## The target and its site

The target is an ATP-binding cassette domain-containing protein from Alphaproteobacteria, and the chain used here may be one domain of it. Domains of this family bind and hydrolyse ATP, often to power transport across membranes.

Target sequence: MTSLLEIDNLTGGYRDTHVLFNVSARIEAGSVLGVFGRNGVGKTTLARLVQGSLITGAGDIRLEGHSVASRPSHARRKRGIGYMPQTSMVFDDLTVRENLTLGSNREGPERYFDRFPRLAERLDQPAGTMSGGERKILAFVRAMIEDTKVIVLDEPSEGVQPENIAHMAECLMDRAKAGAGILLCEQNLSFLTGISDWYLGLDAGTVVLDKPANEVSIERLRSILSL

The site is a mixed surface built from helices, loops and the strand residue Tyr83. One part is polar and largely basic, with Ser73, His74, Arg77 and Lys78 on a helix and Ser70, Arg71 and Pro72 in the loop before it. Another part is greasier, with Met89, Phe91, Leu94 and Leu102, but it also carries the acids Asp93 and Glu98. Gly103 and Ser104 lie just beyond Leu102.

The binder is an 82-residue helical minibinder. Helix 1 sits over Ile55, Arg71 and Pro72, helix 3 over Leu94 and its neighbours, and helix 4 along His74, Arg77 and Lys78.

Starting binder: MEGIEGLSEEIKKAAKLIEKLLKQWEEKGEVDIDILYKAKKLLMKGAKKDPVIVRALKKAPPEFLLDLMLDTVEKYIKEAEQ

Folding the sequences together gives this model.
């Protein structure tokens, strides 16, 4: 049986500088891989290498058994790798409604309005007038409505109020129950521990933990983040 | 890029430049910024009937611009096939 997403001995980074070294991981259909570590340890680099905005230096990335490591981000997205960047991809001069119409959407945004009613209340408001946390929620919903096989999220909880983090977790768990694989890059332990099936801990671009979530205490996760 | 022959001249030219950018990325992991910007301007002209798309193209951060342009070309290819 082939994992939904396979990362094999991945080395890469920016231009002539590698940030990640020999990173391996698997994401099964219907599961959440929680990638954690302090800022600067390579979480964003991993997300971008999988998404395809950074070139793979060595190793491979396979989606449903087929290598995507040499393909640009758009081709990976068409095959089913969705992405929410750390910097949030929202268009400040467009309204919330207009932002939700962009992209290769496979769902209507209305299914997210009960969980994120502030978006529904502000559909005709420019996105740039919202708080950073609210813009993160818009970016999150934009990623959800593409309904991709794999969803890569880079610190979606940063700047987001706890109630909305809980709703994000519910959305991701629903997507996983529907068969999606989720790569969640975070340092927010309550968010990670609430939904992760497997942990991949990073430090200085290398793997320092690679375990099923039920084999790892929260104290172990905290100690890695204290490094 | 397949399917572009029924599109406006601006969109066809943009699609050809986008294909060149994709080849550059596949070969060396980077794209020529001048070609990226030229493709953006052509696509904005060809997409003038879709003001939301034009505004999104105008404001897209460089790291997401290529993906948005590809989405836009694909949209017009599908519309031309209807």
């Amino acid at each position: 049986m082939t994992s939904l997403l396979e990362i094999d001995n991945l080395t890469g980074g920016y231009r002539d500088t590698h940030v990640l070294f020999n990173v391996s991981a698997r994401i099964e259909a219907g599961s959440v891989l929680g990638v954690f570590g302090r800022n600067g340890v390579g979480k964003t680099t991993l997300a971008r290498l999988v998404q395809g905005s950074l070139i793979t230096g060595a190793g491979d990335i396979r989606l449903e058994g087929h290598s995507v490591a040499s393909r640009p981000s758009h081709a990976r997205r068409k095959r089913g790798i969705g992405y929410m960047p750390q910097t949030s991809m929202v268009f400040d001069d467009l309204t919330v409604r207009e932002n939700l119409t962009l992209g290769s959407n496979r769902e209507g945004p209305e299914r997210y309005f009960d969980r994120f009613p502030r978006l529904a209340e502000r559909l005709d408001q420019p996105a740039g007038t919202m708080s950073g946390g609210e813009r993160k929620i818009l970016a999150f919903v934009r990623a959800m409505i593409e309904d991709t096989k794999v969803i890569v999220l880079d610190e979606p909880s940063e700047g987001v109020q706890p109630e909305n983090i809980a709703h994000m977790a519910e959305c991701l768990m629903d997507r996983a129950k529907a068969g999606a694989g989720i790569l969640l890059c975070e340092q927010n332990l309550s968010f990670l521990t609430g939904i992760s099936d497997w942990y991949l801990g990073l430090d200085a671009g290398t793997v320092v933990l690679d375990k099923p979530a039920n084999e790892v205490s929260i104290e172990r996760l905290r100690s890695i983040l204290s490094l | 890029m397949e399917g572009i022959e029924g599109l406006s001249e601006e969109i066809k030219k943009a699609a050809k430049l986008i294909e060149k950018l994709l080849k550059q990325w596949e070969e060396k992991g980077e794209v020529d910024i001048d070609i990226l910007y030229k493709a953006k301007k052509l696509l904005m002209k060809g997409a003038k009937k879709d003001p939301v798309i034009v505004r999104a193209l105008k404001k897209a951060p460089p790291e997401f611009l290529l993906d948005l342009m590809l989405d836009t070309v694909e949209k017009y290819i599908k519309e031309a096939e209807q």

No binding has been measured for anything described here: structures and outcomes alike are computed. Each design is compared with the template, the best-ranked design so far.

## Design 1: E26K + R55E

The interface with the target after E26K + R55E is plausibly less stable, so the template stays as it is. In the template, binder Glu26 on helix 1 lightly touches target Ser70 and Pro72, while Arg55 on helix 3 packs against Leu94 and forms a salt bridge with Glu98. Lys26 keeps only a slight touch on Ser70. Glu55 still packs against Leu94, but its negative charge now sits near Asp93, and binder Leu68 loses Phe91. Repulsion between the two acids probably contributes, though the pair of mutations cannot be separated.

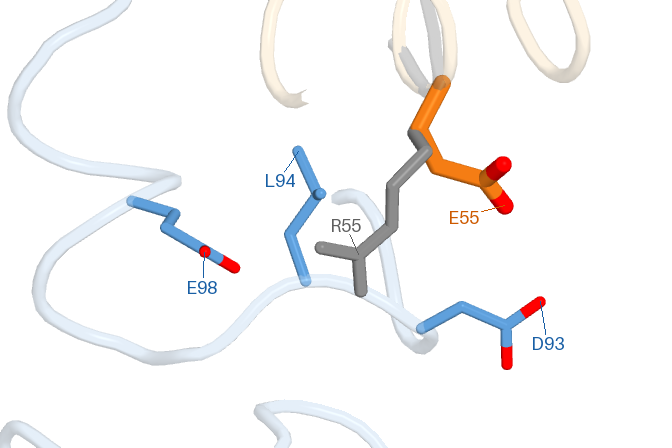
Close-up of R55E with target residues Asp93, Leu94 and Glu98; the old side chain is gray, the new one orange and the target blue. Dashes in these pictures mark polar contacts in a single prediction; the text follows the consensus of the predictions, so the two can differ.

## Design 2: D71Q

Put simply, D71Q makes this binder stick to the target much less tightly, by prediction. The template keeps Asp71. That residue, on helix 4, hydrogen-bonds to target His74 and forms a salt bridge with Arg77. Glutamine is a little longer and has no charge, so it cannot replace the salt bridge, and the model does not settle on a placement for it. Losing the charge pair with Arg77 is the likely cost in this background.

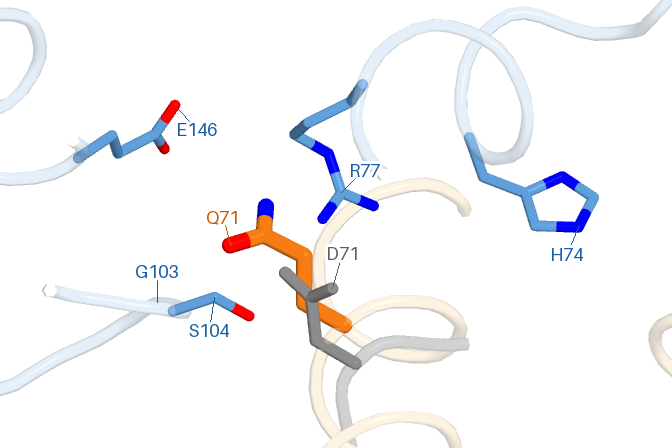
Close-up of D71Q with target residues His74, Arg77, Gly103, Ser104 and Glu146.

## Design 3: D67R + L70Y

With D67R + L70Y in place, the binder appears to underperform the template by a wide margin in the computed ranking, and neither mutation is kept. Binder Asp67, on helix 4, hydrogen-bonds to Ser73 and to the backbone of His74, and also packs against His74. Leu70 covers the same histidine. Neither Arg67 nor Tyr70 gets a reliable modelled position. The arginine brings positive charge to a neighbourhood that already holds Arg77 and Lys78, which probably hurts, but the share of each mutation is unknown.

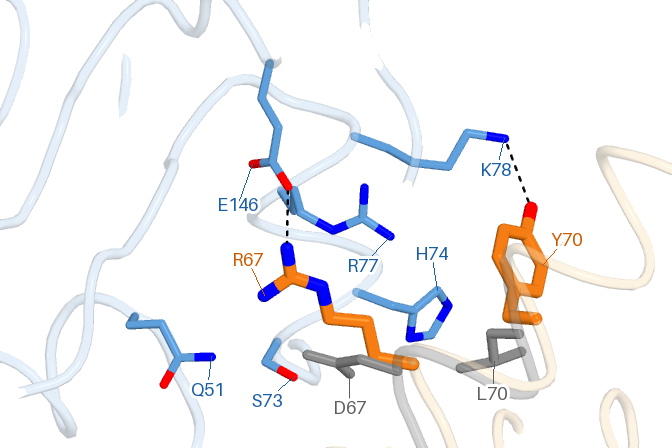
Close-up of D67R and L70Y with target residues Gln51, Ser73, His74, Arg77, Lys78 and Glu146.

## Design 4: L22T + L70V + D71Q

The interface with the target after L22T + L70V + D71Q is plausibly more stable, and this design becomes the template. Leu22, on helix 1, packs against Pro72; Thr22 keeps that contact, adds His74 and hydrogen-bonds to it. Val70 still packs against His74. Gln71 gives up the hydrogen bond to His74 and the salt bridge with Arg77, but now packs against Arg77 and Gly103. Around them, Glu26 gains Pro72, Leu66 gains His74 and Asp67 gains Arg77, while Asp67 loses its hydrogen bond to Ser73 and Glu74 its packing on Lys78.

D71Q alone is predicted to be harmful, so its effect seems to depend on its surroundings. The three mutations arrive together, and none can be credited by itself here.

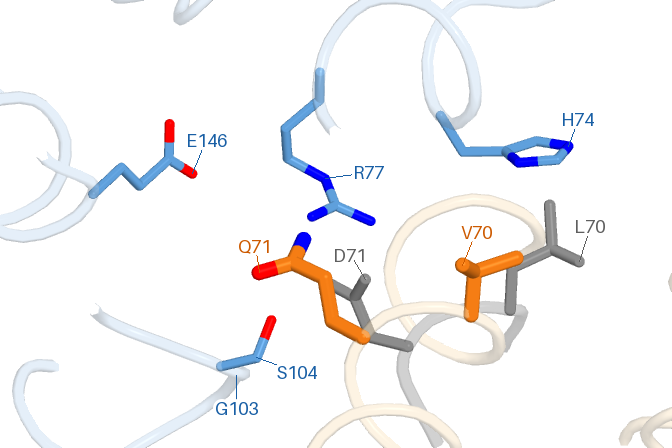
Close-up of L70V and D71Q with target residues His74, Arg77, Gly103, Ser104 and Glu146.

## Design 5: T22L

Put simply, T22L makes this binder stick to the target far less tightly, according to the model, so threonine remains in the template. This mutation restores the original leucine while Val70 and Gln71 stay. Leu22 still packs against His74 but loses Pro72 and the hydrogen bond to His74. Elsewhere, Glu26 loses a salt bridge with Arg71, Leu66 loses His74 and Asp67 loses Arg77; Glu74 regains Lys78. Leucine's side chain cannot hydrogen-bond, which plausibly explains part of the drop. In this background, then, Thr22 matters in its own right.

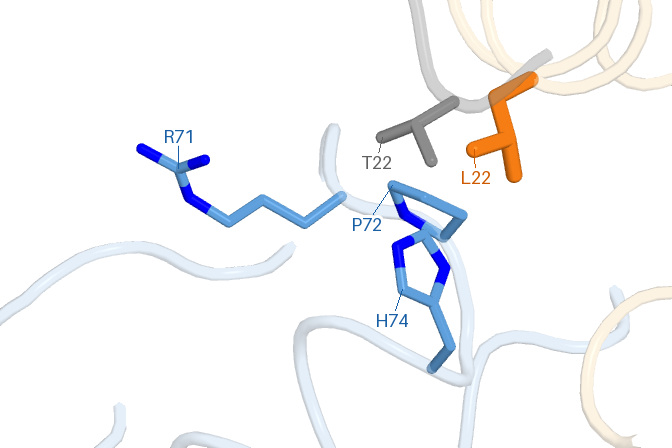
Close-up of T22L with target residues Arg71, Pro72 and His74.

## Design 6: T22K

With T22K in place, the binder appears to underperform the template heavily, again as a prediction, and Thr22 stays. The threonine packs against Pro72 and His74 and hydrogen-bonds to His74. Lysine is much longer and positively charged, and its modelled position is too uncertain to read contacts from. Its size and charge probably suit this spot poorly, although uncharged leucine also fails here, so charge cannot be the whole story.

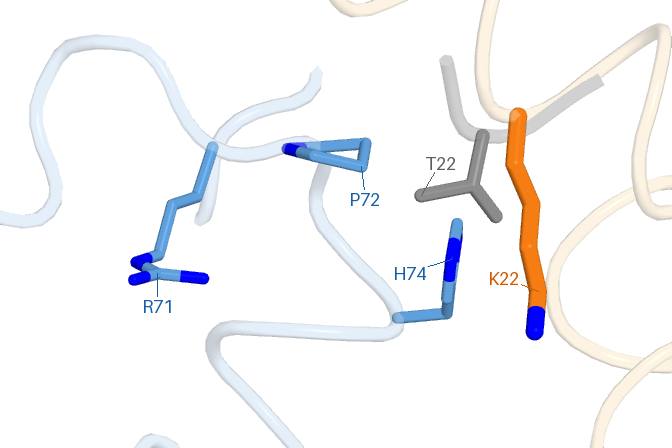
Close-up of T22K with target residues Arg71, Pro72 and His74.

## Design 7: R55K

The interface with the target after R55K is plausibly about as stable as before, and the template does not change. In this comparison, the side chain of binder Arg55 hydrogen-bonds to the backbone of Asp93 and packs against Leu94. Lys55 keeps the packing but not the hydrogen bond. Both side chains are long and positively charged, which may be why the swap makes so little predicted difference.

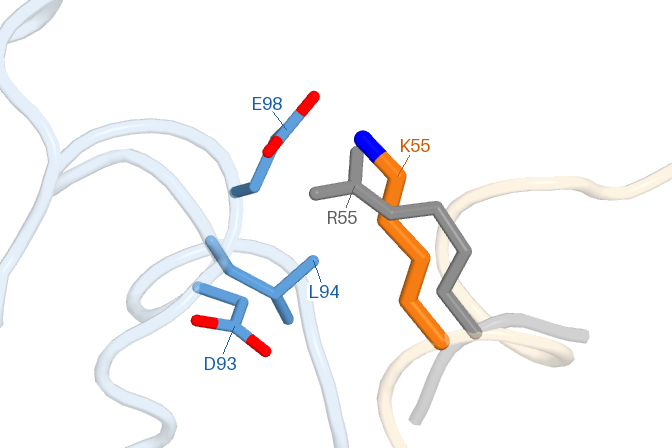
Close-up of R55K with target residues Asp93, Leu94 and Glu98.

## Design 8: V70N + K75V

Put simply, V70N + K75V makes this binder stick to the target much less tightly, at least as computed, and the template is left alone. Val70 packs against His74; Asn70 does too, and adds a hydrogen bond to it. Lys75, also on helix 4, only grazes Thr101 and Gly103, whereas Val75 packs against Gly103 and Ser104. On paper the contacts look richer, so they do not explain the large predicted loss. Nor can it be assigned to either mutation.

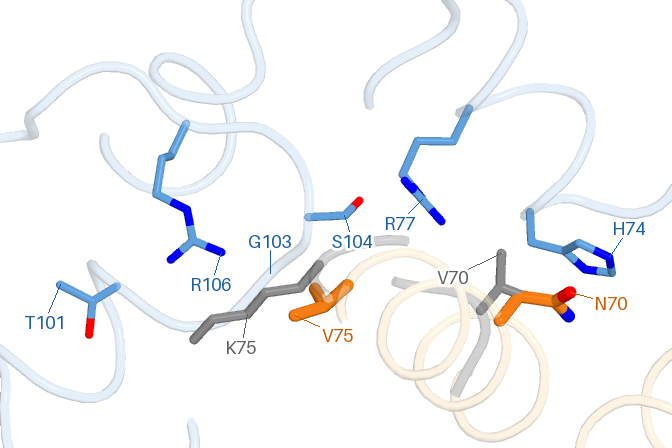
Close-up of V70N and K75V with target residues His74, Arg77, Thr101, Gly103, Ser104 and Arg106.

## Design 9: E30K

With E30K in place, the binder appears to match the template in the predicted ranking, and the mutation is not carried forward. Glu30 sits in a loop after helix 1 and forms a salt bridge with target Arg15. Lys30 reverses the charge and ends up near that arginine, where the two should repel. The outcome barely moves, so this charge pair probably contributes little to the modelled interface.

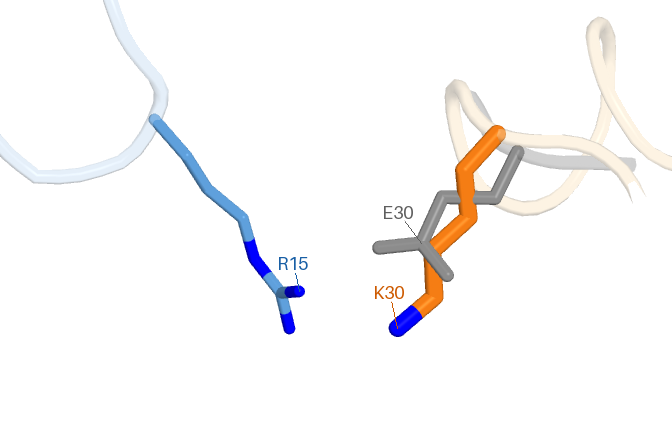
Close-up of E30K with target residue Arg15.

## Design 10: W25E

The interface with the target after W25E is plausibly much less stable, so tryptophan stays in the template. Trp25, on helix 1, packs against Pro72. Glu25 makes only faint contact with Ile55 and Ser73. The damage spreads in the model: Thr22 loses its hydrogen bond to His74, Val52 its packing on Leu94, and Leu66 its packing on His74. A small charged side chain probably cannot replace the broad aromatic surface of tryptophan.

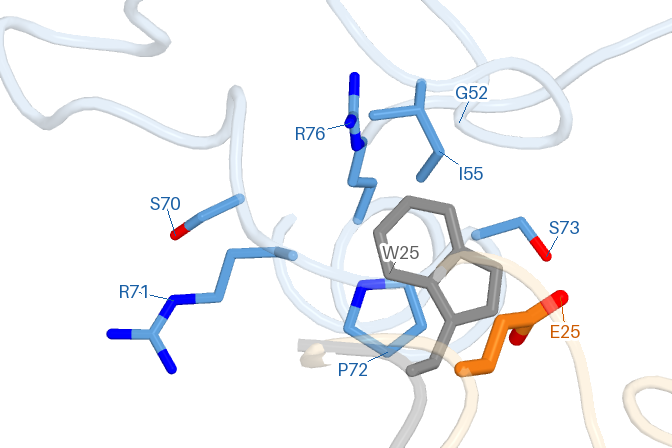
Close-up of W25E with target residues Gly52, Ile55, Ser70, Arg71, Pro72, Ser73 and Arg76.

## Design 11: E19D

Put simply, E19D makes this binder stick to the target more tightly, as the model sees it, and Asp19 enters the template. Position 19 is on helix 1, and neither the old glutamate nor the new aspartate holds a steady contact with the target. The mutation keeps the negative charge and shortens the side chain. Nothing in the contacts accounts for the gain.

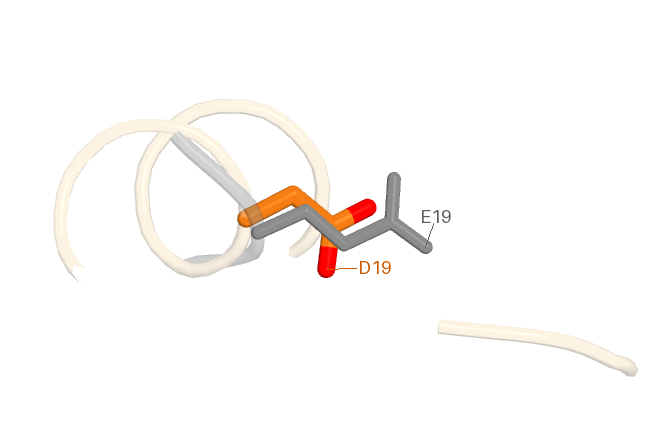
Close-up of E19D, with no target residue close enough to be drawn.

## Design 12: R55V

With R55V in place, the binder appears to outbind the template, by prediction, and valine is carried forward. Arg55 packs against Leu94 and, in this comparison, forms a salt bridge with Glu98. Val55 keeps Leu94 and gives up the charge pair. Nearby, Lys59 gains packing on Phe91, while Leu68 loses Phe91 and Glu74 loses a hydrogen bond to Ser104. A compact nonpolar side chain seems to suit Leu94 well enough to outweigh the lost salt bridge.

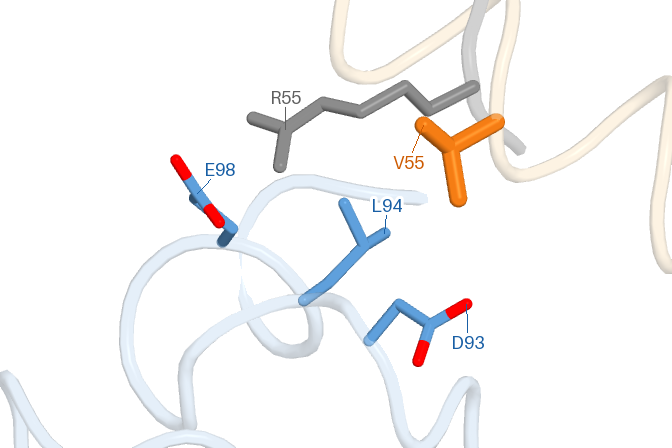
Close-up of R55V with target residues Asp93, Leu94 and Glu98.

## Design 13: V55N

The interface with the target after V55N is plausibly less stable, and Val55 stays in the template. Asn55 is close to valine in size and still packs against Leu94, so the listed contact is the same. What changes is polarity: asparagine offers a polar group to a greasy leucine and gains no hydrogen bond in return. That is a likely reason for the predicted loss.

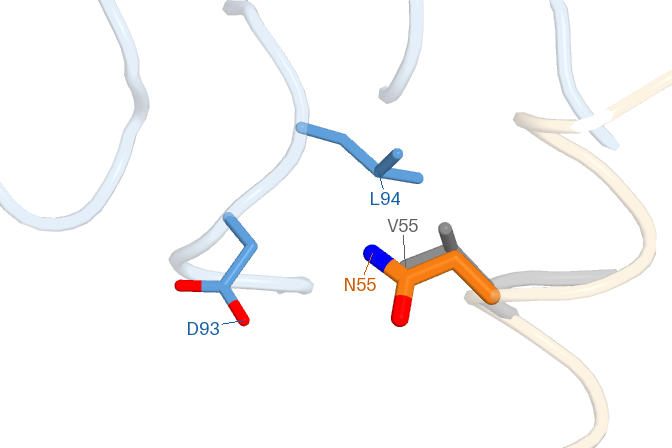
Close-up of V55N with target residues Asp93 and Leu94.

## Design 14: A56F + A60M

Put simply, A56F + A60M makes this binder stick to the target more tightly, in the model's estimate, and both mutations join the template. Ala56, on helix 3, packs against Phe91 and Leu102; Phe56 keeps both and adds Leu94. Ala60, in the following loop, just grazes Phe91, whereas Met60 packs against Met89 and Leu102. Binder Phe64 gains Gln51 and Ser53 but loses Pro85, and Val52 loses Leu102. Larger nonpolar side chains probably cover this greasy patch better, though the two mutations are not tested apart.

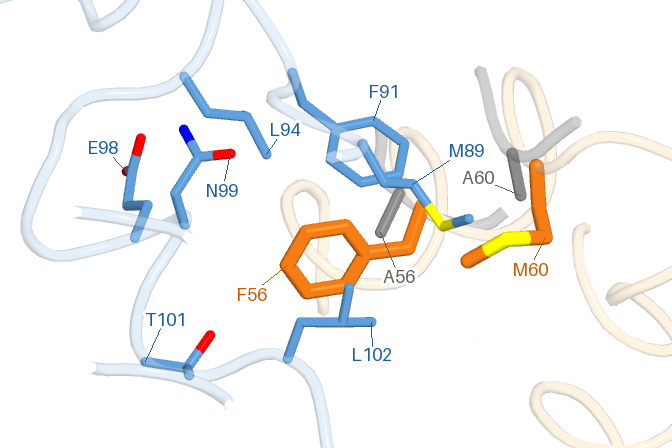
Close-up of A56F and A60M with target residues Met89, Phe91, Leu94, Glu98, Asn99, Thr101 and Leu102.

## Design 15: V52M

With V52M in place, the binder appears to underperform the template by a large predicted margin, so valine is retained. Val52, on helix 3, packs against Leu94 and Glu98. Methionine is also nonpolar but longer, and the model cannot place it with any certainty. The extra length may not fit here, even though added bulk is tolerated further along the helix.

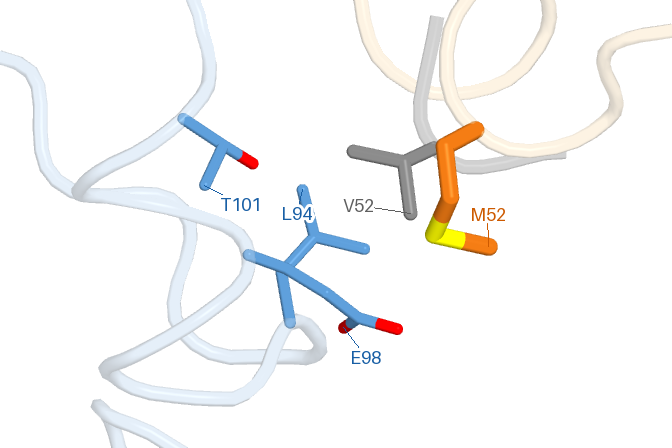
Close-up of V52M with target residues Leu94, Glu98 and Thr101.

## Design 16: E26L + F56L + Q71Y

The interface with the target after E26L + F56L + Q71Y is plausibly far less stable, and none of the three mutations is kept. In the template, Glu26 forms a salt bridge with Arg71 and packs against Pro72. Phe56 covers Phe91, Leu94 and Leu102. Gln71 packs against Arg77 and Gly103, and its side chain hydrogen-bonds to the backbone of Ser104. All three replacements lack a dependable modelled position. Leu26 certainly cannot keep the charge pair with Arg71, which may be part of the loss, but the mutations are not separated.

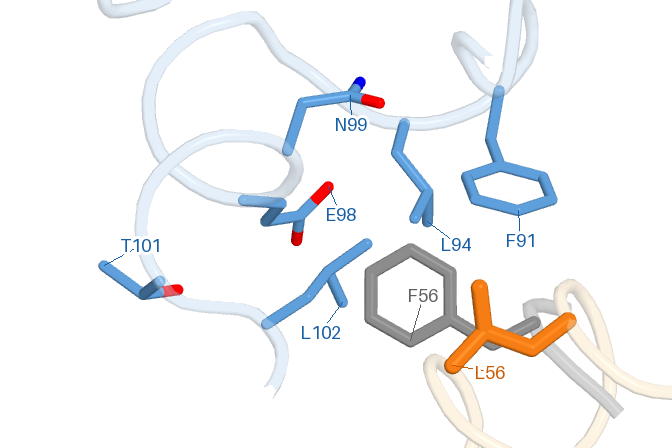
Close-up of F56L with target residues Phe91, Leu94, Glu98, Asn99, Thr101 and Leu102.

## The best-ranked binder

The best-ranked design is the one that gains Phe56 and Met60 in Design 14. It differs from the start by E19D + L22T + R55V + A56F + A60M + L70V + D71Q, and its predicted advantage over the start is large.

Final binder: MEGIEGLSEEIKKAAKLIDKLTKQWEEKGEVDIDILYKAKKLLMKGAKKDPVIVVFLKKMPPEFLLDLMVQTVEKYIKEAEQ

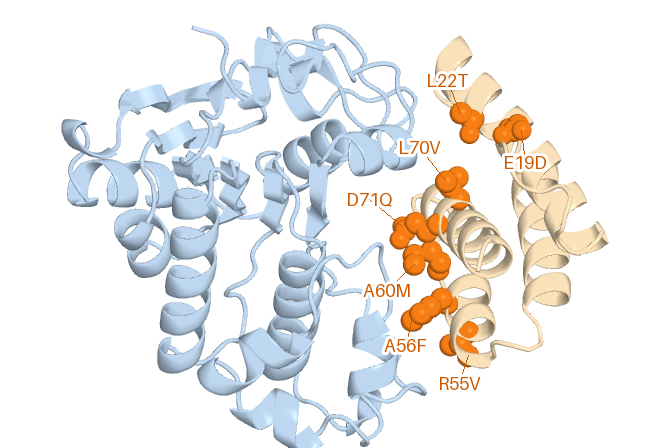
The whole final complex, with the target pale blue, the binder pale orange and the side chains that differ from the start shown as orange spheres.

## What this target wants from a binder

On helix 1, the predictions favor a broad aromatic at position 25, over Ile55, Arg71 and Pro72, and a small side chain that can hydrogen-bond at position 22, beside His74. Leucine and lysine both do badly at 22 once Val70 and Gln71 are present. An acid at 26 can pair with Arg71, but its replacements are tried only alongside other mutations, so its value is likely rather than shown.

On helix 3 and the loop after it, the predictions favor nonpolar side chains facing Met89, Phe91, Leu94 and Leu102. Valine is preferred at 55, where lysine merely equals arginine and asparagine falls behind valine. Valine also beats methionine at 52. Phenylalanine at 56 and methionine at 60 help as a pair. Size has to match the position, and an acid near Asp93 is best avoided.

Helix 4 faces His74, Arg77 and Lys78, where the acids Asp67 and Glu74 form salt bridges in the final model. Added positive charge looks risky there, though arginine at 67 is tried only together with a change at 70. Position 71 depends on context: glutamine is predicted to hurt alone, yet it belongs to a favorable trio with Thr22 and Val70.

Two cautions remain. The salt bridge from position 30 to Arg15 appears dispensable, and the gain at position 19 has no visible cause. A longer list of contacts does not guarantee a better predicted binder, as V70N + K75V shows.